# Side-chain replacements in a nanobody against DivIVA

The target is a protein annotated as cell division protein DivIVA, from an unclassified Candidatus Rokubacteria organism. The sequence used here may be a single domain of it.

Target sequence: MADRYFNPADVEALIPELTAVMERIRDARRDVMAVEERMKTEQQRITMAGGAAFDRDAWRADQERRERLIERMRTGLEAITRLGGVTKDLDLGLVDFPHMREGREVNLCWKFGEKAIGYWHGLDEGYAGRKPL

Starting nanobody: EVQLVESGGGLVQPGGSLTLSCAASGSLLRFNAIAWYRQAPGKKRELVAGIINFISTKYMDSVKGRFTISRDNAKNSVYLQMNSLRAEDTAVYYCAASRSGSTFPVSSPDYWGQGTLVTVSS

The two are predicted to dock like this:
């Protein structure tokens, strides 16, 4: 049972903040993956060289950047939770909000880029099963 | 491609503890859901514990208070701390991940590890 329920207007008022926060989360996630790819490539190069030419300072800098970016993602996800949203998918940018529809608990479904709340789905359904309001 | 490799299974006495580890060959940040499942002999594979989007955890009722799922994004690893183990916890434990979080835990995960055996016996 959810702590609170939202109607479409409640969530629509949040869309500007949801959009800004989700953009920051998705940007940070992309940047973490780039750092991780750089570290993976460096690990392979070092392994091929038998451990020679390891740059400890560069590796530490990448680890620190990765950690900062992961914390930025965590902070953004917590901000969405404080708004009452449940983040479901970072590739599509999906956030659900608890909603009561005809006496039944459902989710209002928002996808990153949508300017209005136009869809809902059951608790056991996902984005593909969403229905117009 | 991401590969999931479990470790830490073994034989343990009732009431004992065991930590399972799942190492990913690629970034776990690609997945919106990461979970541990188990399959006991003659039974269907079942969800034990899951993490959705770094924050939300879910546990099956029989393990609540005894098991803790956690993740370490720096090490691309997920852990299952199992305390107060019982004979009925004997199973092969699987690490699993899904790219879509929208249907967790309803739909099956996309990626599975090979499994690690946990045996709880006197």
């Amino acid at each position: 049972m959810a702590d609170r329920y939202f109607n479409p207007a409640d969530v629509e008022a949040l869309i500007p903040e949801l959009t800004a926060v989700m953009e920051r989360i998705r940007d940070a996630r992309r940047d973490v993956m780039a750092v991780e790819e750089r570290m993976k490539t460096e690990q392979q190069r070092i392994t091929m060289a038998g451990g020679a030419a390891f740059d400890r300072d560069a590796w530490r800098a990448d680890q620190e950047r990765r950690e900062r970016l992961i914390e930025r993602m965590r902070t953004g996800l917590e901000a969405i939770t404080r708004l009452g949203g449940v983040t479901k998918d970072l590739d599509l940018g999906l956030v659900d909000f608890p909603h009561m529809r005809e006496g039944r608990e459902v989710n209002l479904c928002w996808k990153f880029g949508e300017k209005a709340i136009g869809y809902w789905h059951g608790l056991d359904e996902g984005y593909a099963g969403r229905k117009p309001l | 491609e991401v590969q999931l490799v479990e470790s830490g299974g073994g034989l343990v006495q009732p009431g004992g503890s065991l930590t399972l580890s799942c190492a990913a060959s690629g970034s776990l940040l690609r997945f919106n859901a990461i979970a541990w499942y188990r399959q006991a002999p003659g039974k269907k594979r079942e969800l034990v514990a899951g993490i959705i989007n770094f924050i939300s955890t879910k546990y099956m009722d029989s393990v609540k208070g005894r098991f803790t799922i956690s993740r370490d994004n720096a090490k691309n690893s997920v852990y299952l701390q199992m305390n107060s183990l019982r004979a009925e916890d004997t199973a092969v434990y699987y690490c699993a991940a899904s790219r879509s979080g929208s249907t967790f835990p309803v739909s099956s995960p996309d990626y599975w590890g090979q499994g690690t055996l946990v045996t709880v016996s006197s």

The site combines a helical face (including R29, E36, M73 and L77), a strand running from V86 to D89, and loops that carry the acidic D91 and D124. In the starting binder, the CDR1 loop lies mainly against the helices, CDR2 spans helix and strand, and CDR3 reaches the strand and loops. Numbering is sequential along each chain and follows no antibody scheme.

All structures and outcomes here come from computation, and none has been measured in the laboratory. Each trial is made from, and compared with, the best design so far, called the template.

## Trial 1: S27F and N53L

Together, S27F and N53L are predicted to be severely damaging. In the template, binder S27 hydrogen-bonds to target E36, and binder N53 to the backbone of target T87. Neither hydrophobic replacement can form such bonds, which may explain the result. However, the variant cannot be placed reliably on the target, and the two effects cannot be separated.

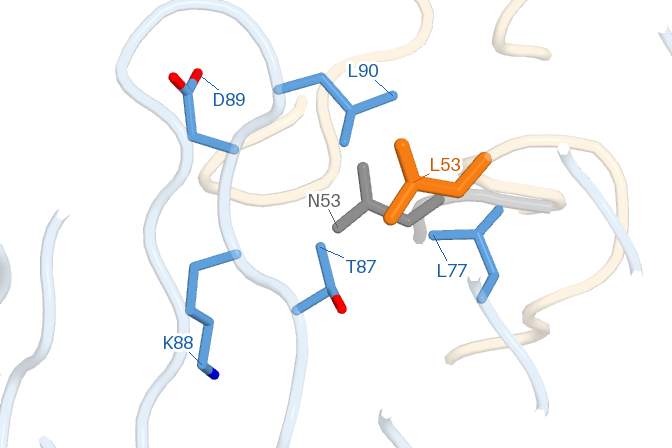
N53L beside target L77 and T87 to L90, with the old side chain gray, the new one orange and target residues blue. Each close-up shows one of several predicted models, with close polar atoms joined by dashes; the text counts only contacts that most of the models share.

## Trial 2: V106F

With V106F, the nanobody is predicted to bind better. This CDR3 position rests against target D124 both before and after the replacement, so the larger aromatic ring probably covers the same loop more fully. The variant becomes the template.

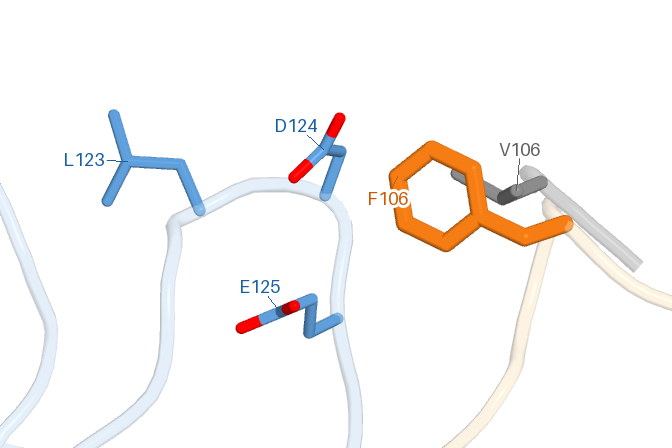
V106F beside target L123, D124 and E125.

## Trial 3: F54I and F106V

The combination of F54I and F106V is predicted to be neutral. Binder I54 keeps the hydrophobic contact with target M73 and L77, and binder V106 still meets target D124. Since F106V undoes the previous gain, isoleucine may be making up the difference, though it is not tested alone. The template is unchanged.

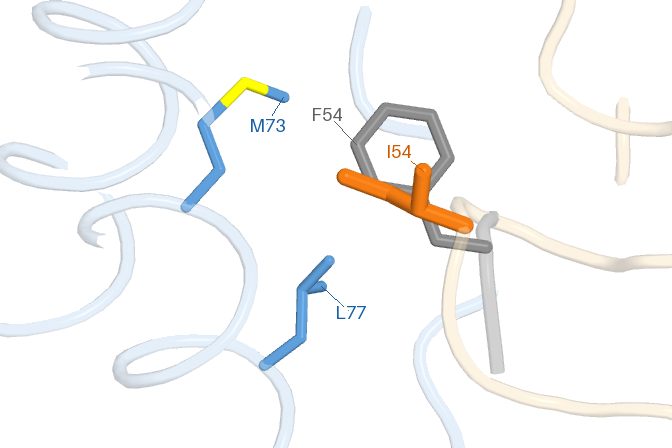
F54I beside target M73 and L77.

## Trial 4: N53A and S102H

N53A with S102H is expected to enhance affinity greatly. In CDR3, S102 only grazes the target, whereas H102 lies against target D89, L92, L94 and Y127 and makes a backbone hydrogen bond to D89. The histidine ring plausibly fills space that serine leaves empty.

In CDR2, A53 gives up asparagine's hydrogen bonds to the backbone of target T87 and K88 but sits snugly against those residues. Elsewhere, binder F54 gains contact with target R29 and L90, and binder F106 with target E125, suggesting a closer overall fit. Neither replacement can take sole credit, and both enter the template.

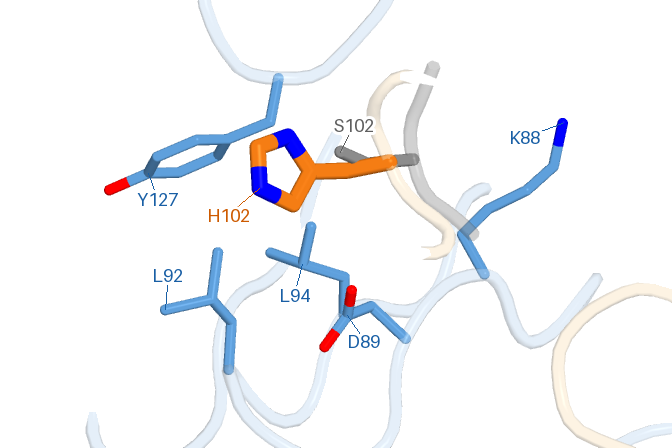
S102H among target K88, D89, L92, L94 and Y127.

## Trial 5: S27R and F106L

The variant carrying S27R and F106L is predicted to bind worse. Binder R27 trades the hydrogen bond to target E36 for a salt bridge with E37, but also brings its positive charge near target K40. Binder L106 has no stable hold on target D124 and E125, and hydrogen bonding by binder N32 and G101 is disturbed. A new salt bridge apparently does not repay these costs, so the template stays.

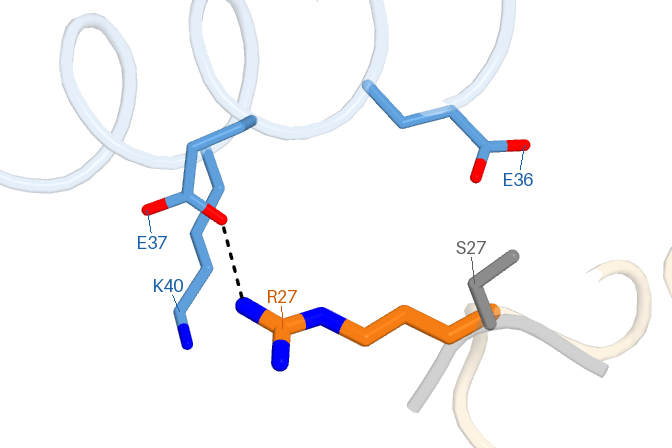
S27R near target E36, E37 and K40.

## Trial 6: L29N and G101K

L29N and G101K make the nanobody far less likely to bind, by the model. In the template, binder L29 touches the hydrophobic target V32, and binder G101 makes a backbone hydrogen bond to target D89. Asparagine may be too polar for the first setting and lysine too bulky for the second. With no dependable structure for the variant, both ideas remain inferences.

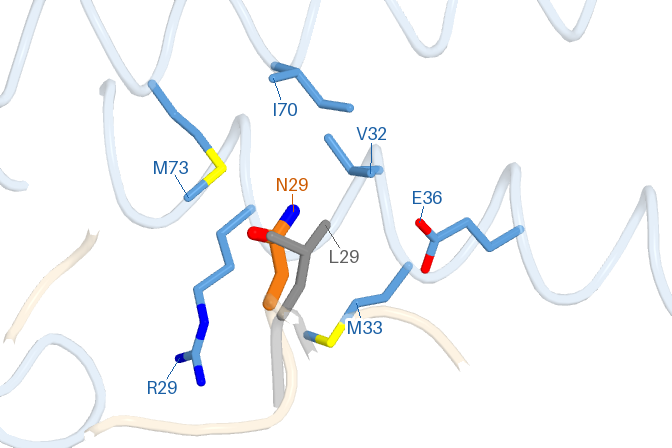
L29N, laid onto the template's pose, near target R29, V32, M33 and I70.

## Trial 7: F54N

On its own, F54N is predicted to be strongly deleterious. The binder's phenylalanine nestles among target R29, M73, L77 and L90, a largely hydrophobic patch. The variant has no convincing placement, probably because a small polar amide neither fills this space nor recovers the cost of shedding its water.

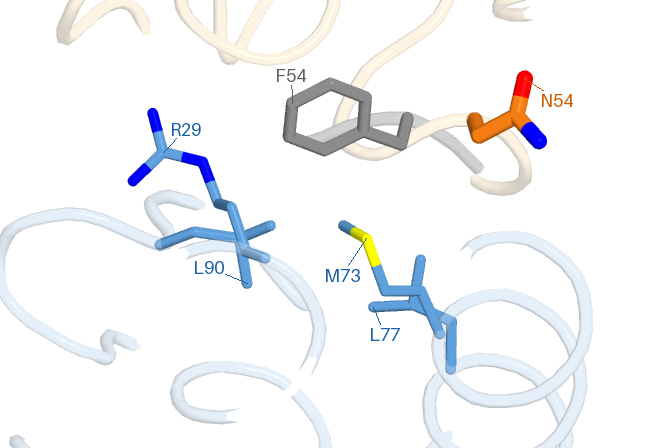
F54N among target R29, M73, L77 and L90.

## Trial 8: S27G and S56I

S27G with S56I is expected to reduce affinity sharply. Glycine removes the binder hydroxyl that bonds to target E36. Binder I56 does gain contact with target V86, but binder H102 loses its backbone hydrogen bond to target D89 and its contact with L92. Replacements in CDR1 and CDR2 can thus unsettle CDR3, although which one does so here is unresolved.

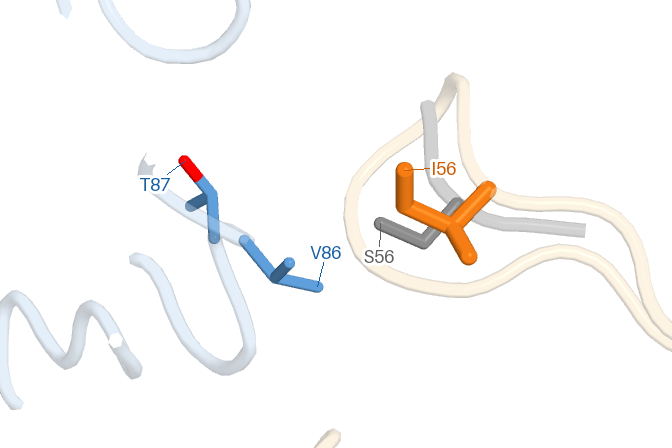
S56I beside target V86 and T87.

## Trial 9: R30D and F54D

Introducing R30D and F54D is predicted to be highly damaging. The template's R30 makes a backbone hydrogen bond to target R29, and acidic residues might seem good partners for that arginine. Yet the variant yields no trustworthy complex. Burying the charge of binder D54 against target M73 and L77 is a likely cause, consistent with trial 7, while the role of R30D is unknown.

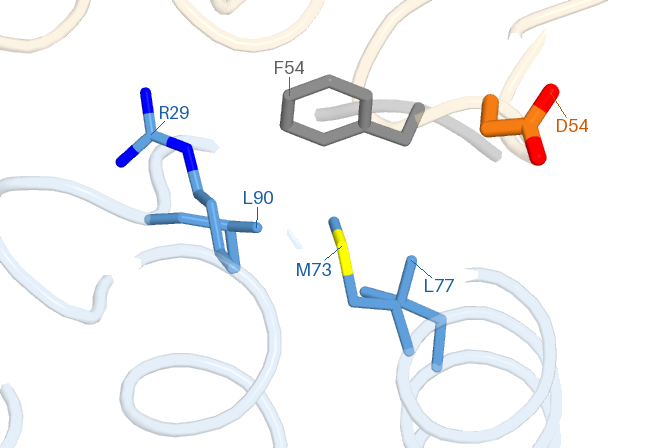
F54D, laid onto the template's pose, among target R29, M73, L77 and L90.

## Trial 10: G101N

The G101N variant is predicted to bind far worse. Binder N101 keeps the backbone hydrogen bond to target D89, but its neighbour H102 loses its own bond to D89 and its contact with target L94, bonding instead to the backbone of target Y127. Binder F106 also leaves target D124. Glycine's small size or backbone freedom probably lets CDR3 seat properly.

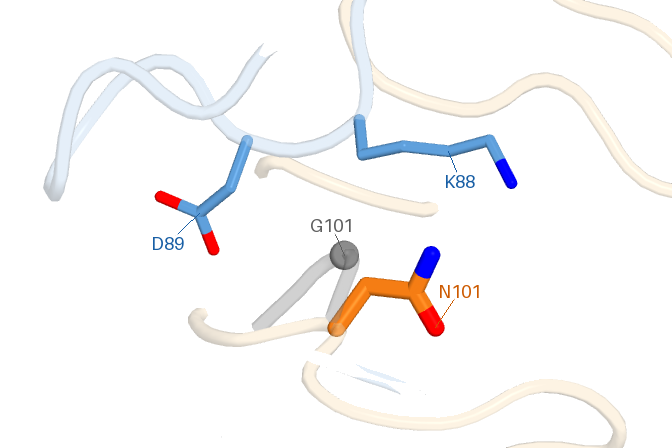
G101N beside target K88 and D89.

## Trial 11: R30Y

R30Y is predicted to be tolerated, with essentially no change. Binder Y30 retains the backbone hydrogen bond to target R29 and adds contact with target M33, to no evident benefit. A bond made through the backbone may leave some freedom in the choice of side chain. The template keeps R30.

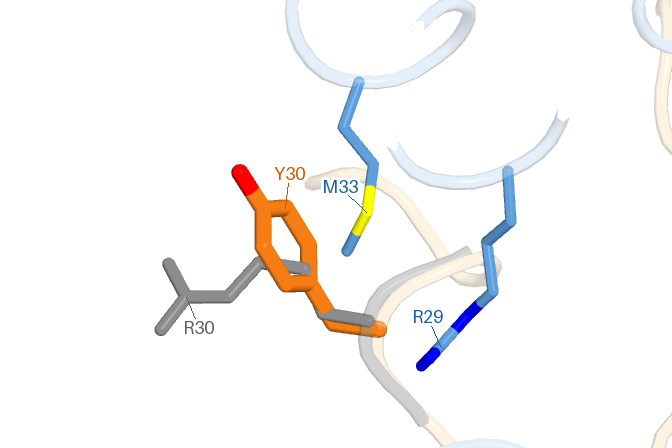
R30Y beside target R29 and M33.

## Trial 12: N32R

By the model, N32R leaves the nanobody much less likely to bind. Binder N32 fits against target D89 and hydrogen-bonds to target D91 and the L90 backbone. Arginine would complement the nearby acids in charge, but it is probably too long for this geometry. The variant's position on the target is too uncertain to confirm that.

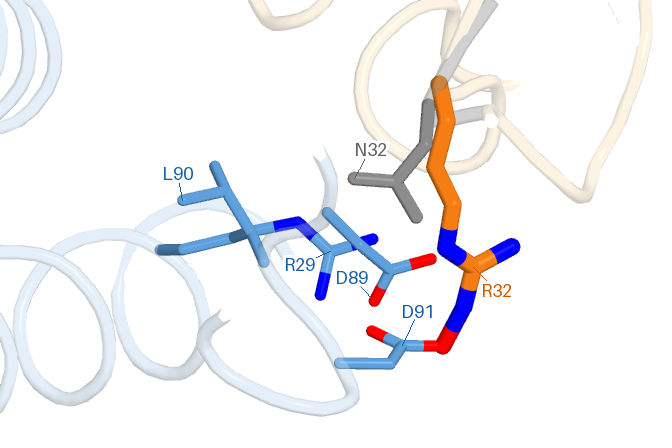
N32R near target R29, D89, L90 and D91.

## Trial 13: A53N and F106A

A53N paired with F106A is predicted to be very deleterious. Binder N53 regains its hydrogen bonds to the backbone of target T87 and K88, while binder A106 makes no lasting contact. Binder F54 loses target R29 and L90, and binder H102 loses its bond to target D89. This reverses several gains of trial 4, hinting that alanine at 53 helps other residues settle, but removing the ring at 106 may matter as much.

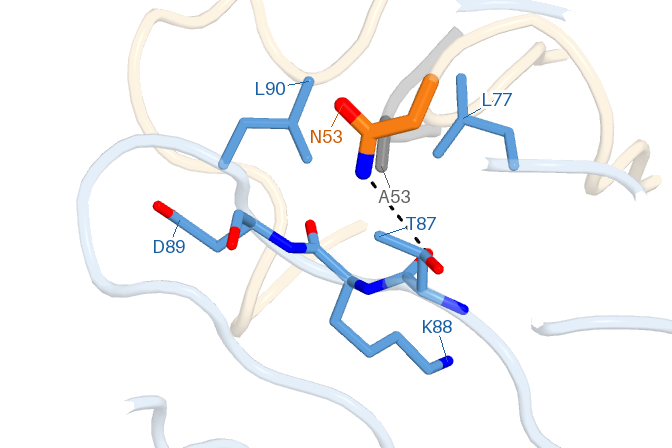
A53N beside target L77 and T87 to L90.

## Trial 14: L29V and F54N

A large reduction in affinity is expected from L29V with F54N. Valine shortens the binder side chain that meets target V32, and asparagine again puts a polar group where the template faces target M73 and L77. No reliable complex emerges. Because F54N alone suffices for such a result, this trial says little about L29V.

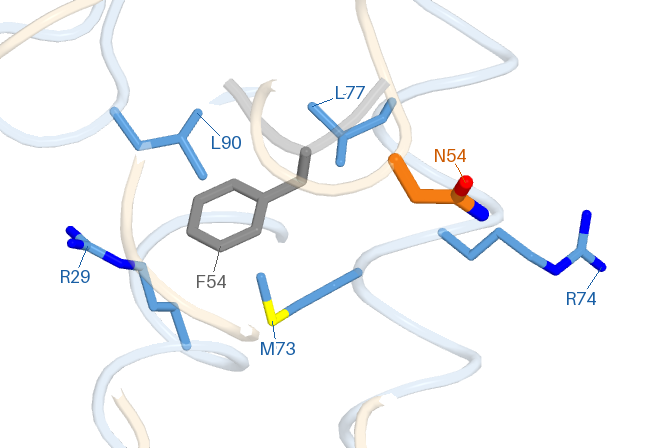
F54N, laid onto the template's pose, among target R29, M73, R74, L77 and L90.

## Trial 15: R30Y and G101A

With R30Y and G101A, the design is predicted to bind much worse. Binder Y30 behaves as in trial 11, where it is neutral, so G101A is the likely cause. Binder A101 only brushes target K88 and D89, and both it and H102 lose their backbone hydrogen bonds to D89. Even a methyl group seems too much here.

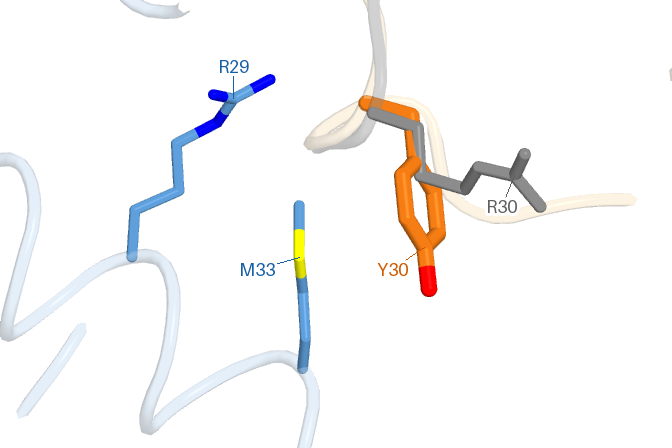
R30Y with target R29 and M33.

## Trial 16: F54L and S56N

F54L together with S56N is predicted to be advantageous. Binder L54 keeps target M73 and L77 but gives up R29 and L90, and binder L29 loses contact with target V32. Where binder S56 hardly reaches the strand, N56 hydrogen-bonds to the backbone of target T87. That bond may outweigh the lost packing, or leucine may simply fit well. Both replacements are carried forward.

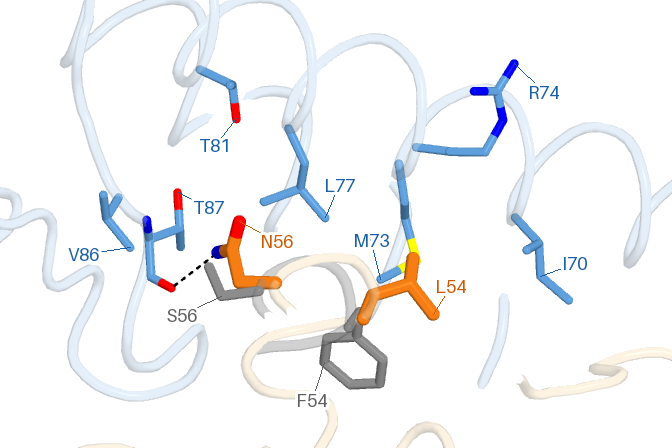
F54L and S56N near target M73, L77, V86 and T87.

## The resulting design: N53A, F54L, S56N, S102H and V106F

The best design overall comes from trial 16. Its complex is modelled with confidence, and it is predicted to bind far better than the starting nanobody.

Final sequence: EVQLVESGGGLVQPGGSLTLSCAASGSLLRFNAIAWYRQAPGKKRELVAGIIALINTKYMDSVKGRFTISRDNAKNSVYLQMNSLRAEDTAVYYCAASRSGHTFPFSSPDYWGQGTLVTVSS

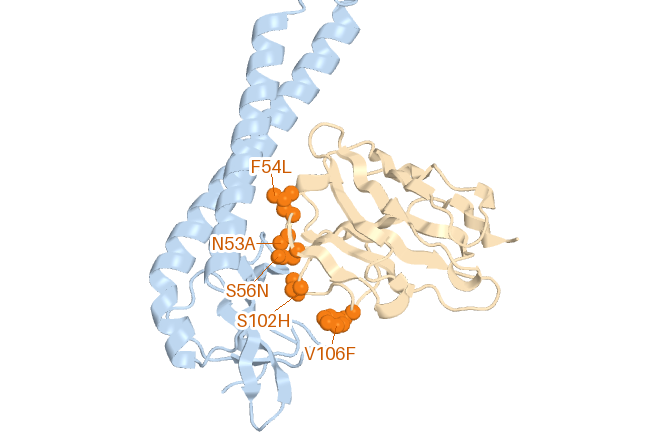
The whole final complex, with the target pale blue, the binder pale orange and side chains that differ from the start as orange spheres.

## What this target wants from a binder

On the helical face, the predictions favor a hydrophobic residue at binder position 54 against target M73 and L77. Leucine, phenylalanine and apparently isoleucine all serve, with binder I55 alongside. In CDR1, the favored designs keep S27 for its bond to target E36, L29 against the helices, and the compact, polar N32 beside target L90 and D91. Position 30 accepts arginine or tyrosine.

Along the strand and loops, they favor a small A53 together with the ring of H102, and a hydrogen-bonding N56 together with L54, each supported only as a pair. The binder's CDR3 does best with glycine at 101 and an aromatic F106 against target D124 and E125.

The predictions argue against polar or charged residues at binder position 54, added bulk at 101 and arginine at 32. They also caution against judging a replacement by one new contact, since a local gain can come with losses in another loop.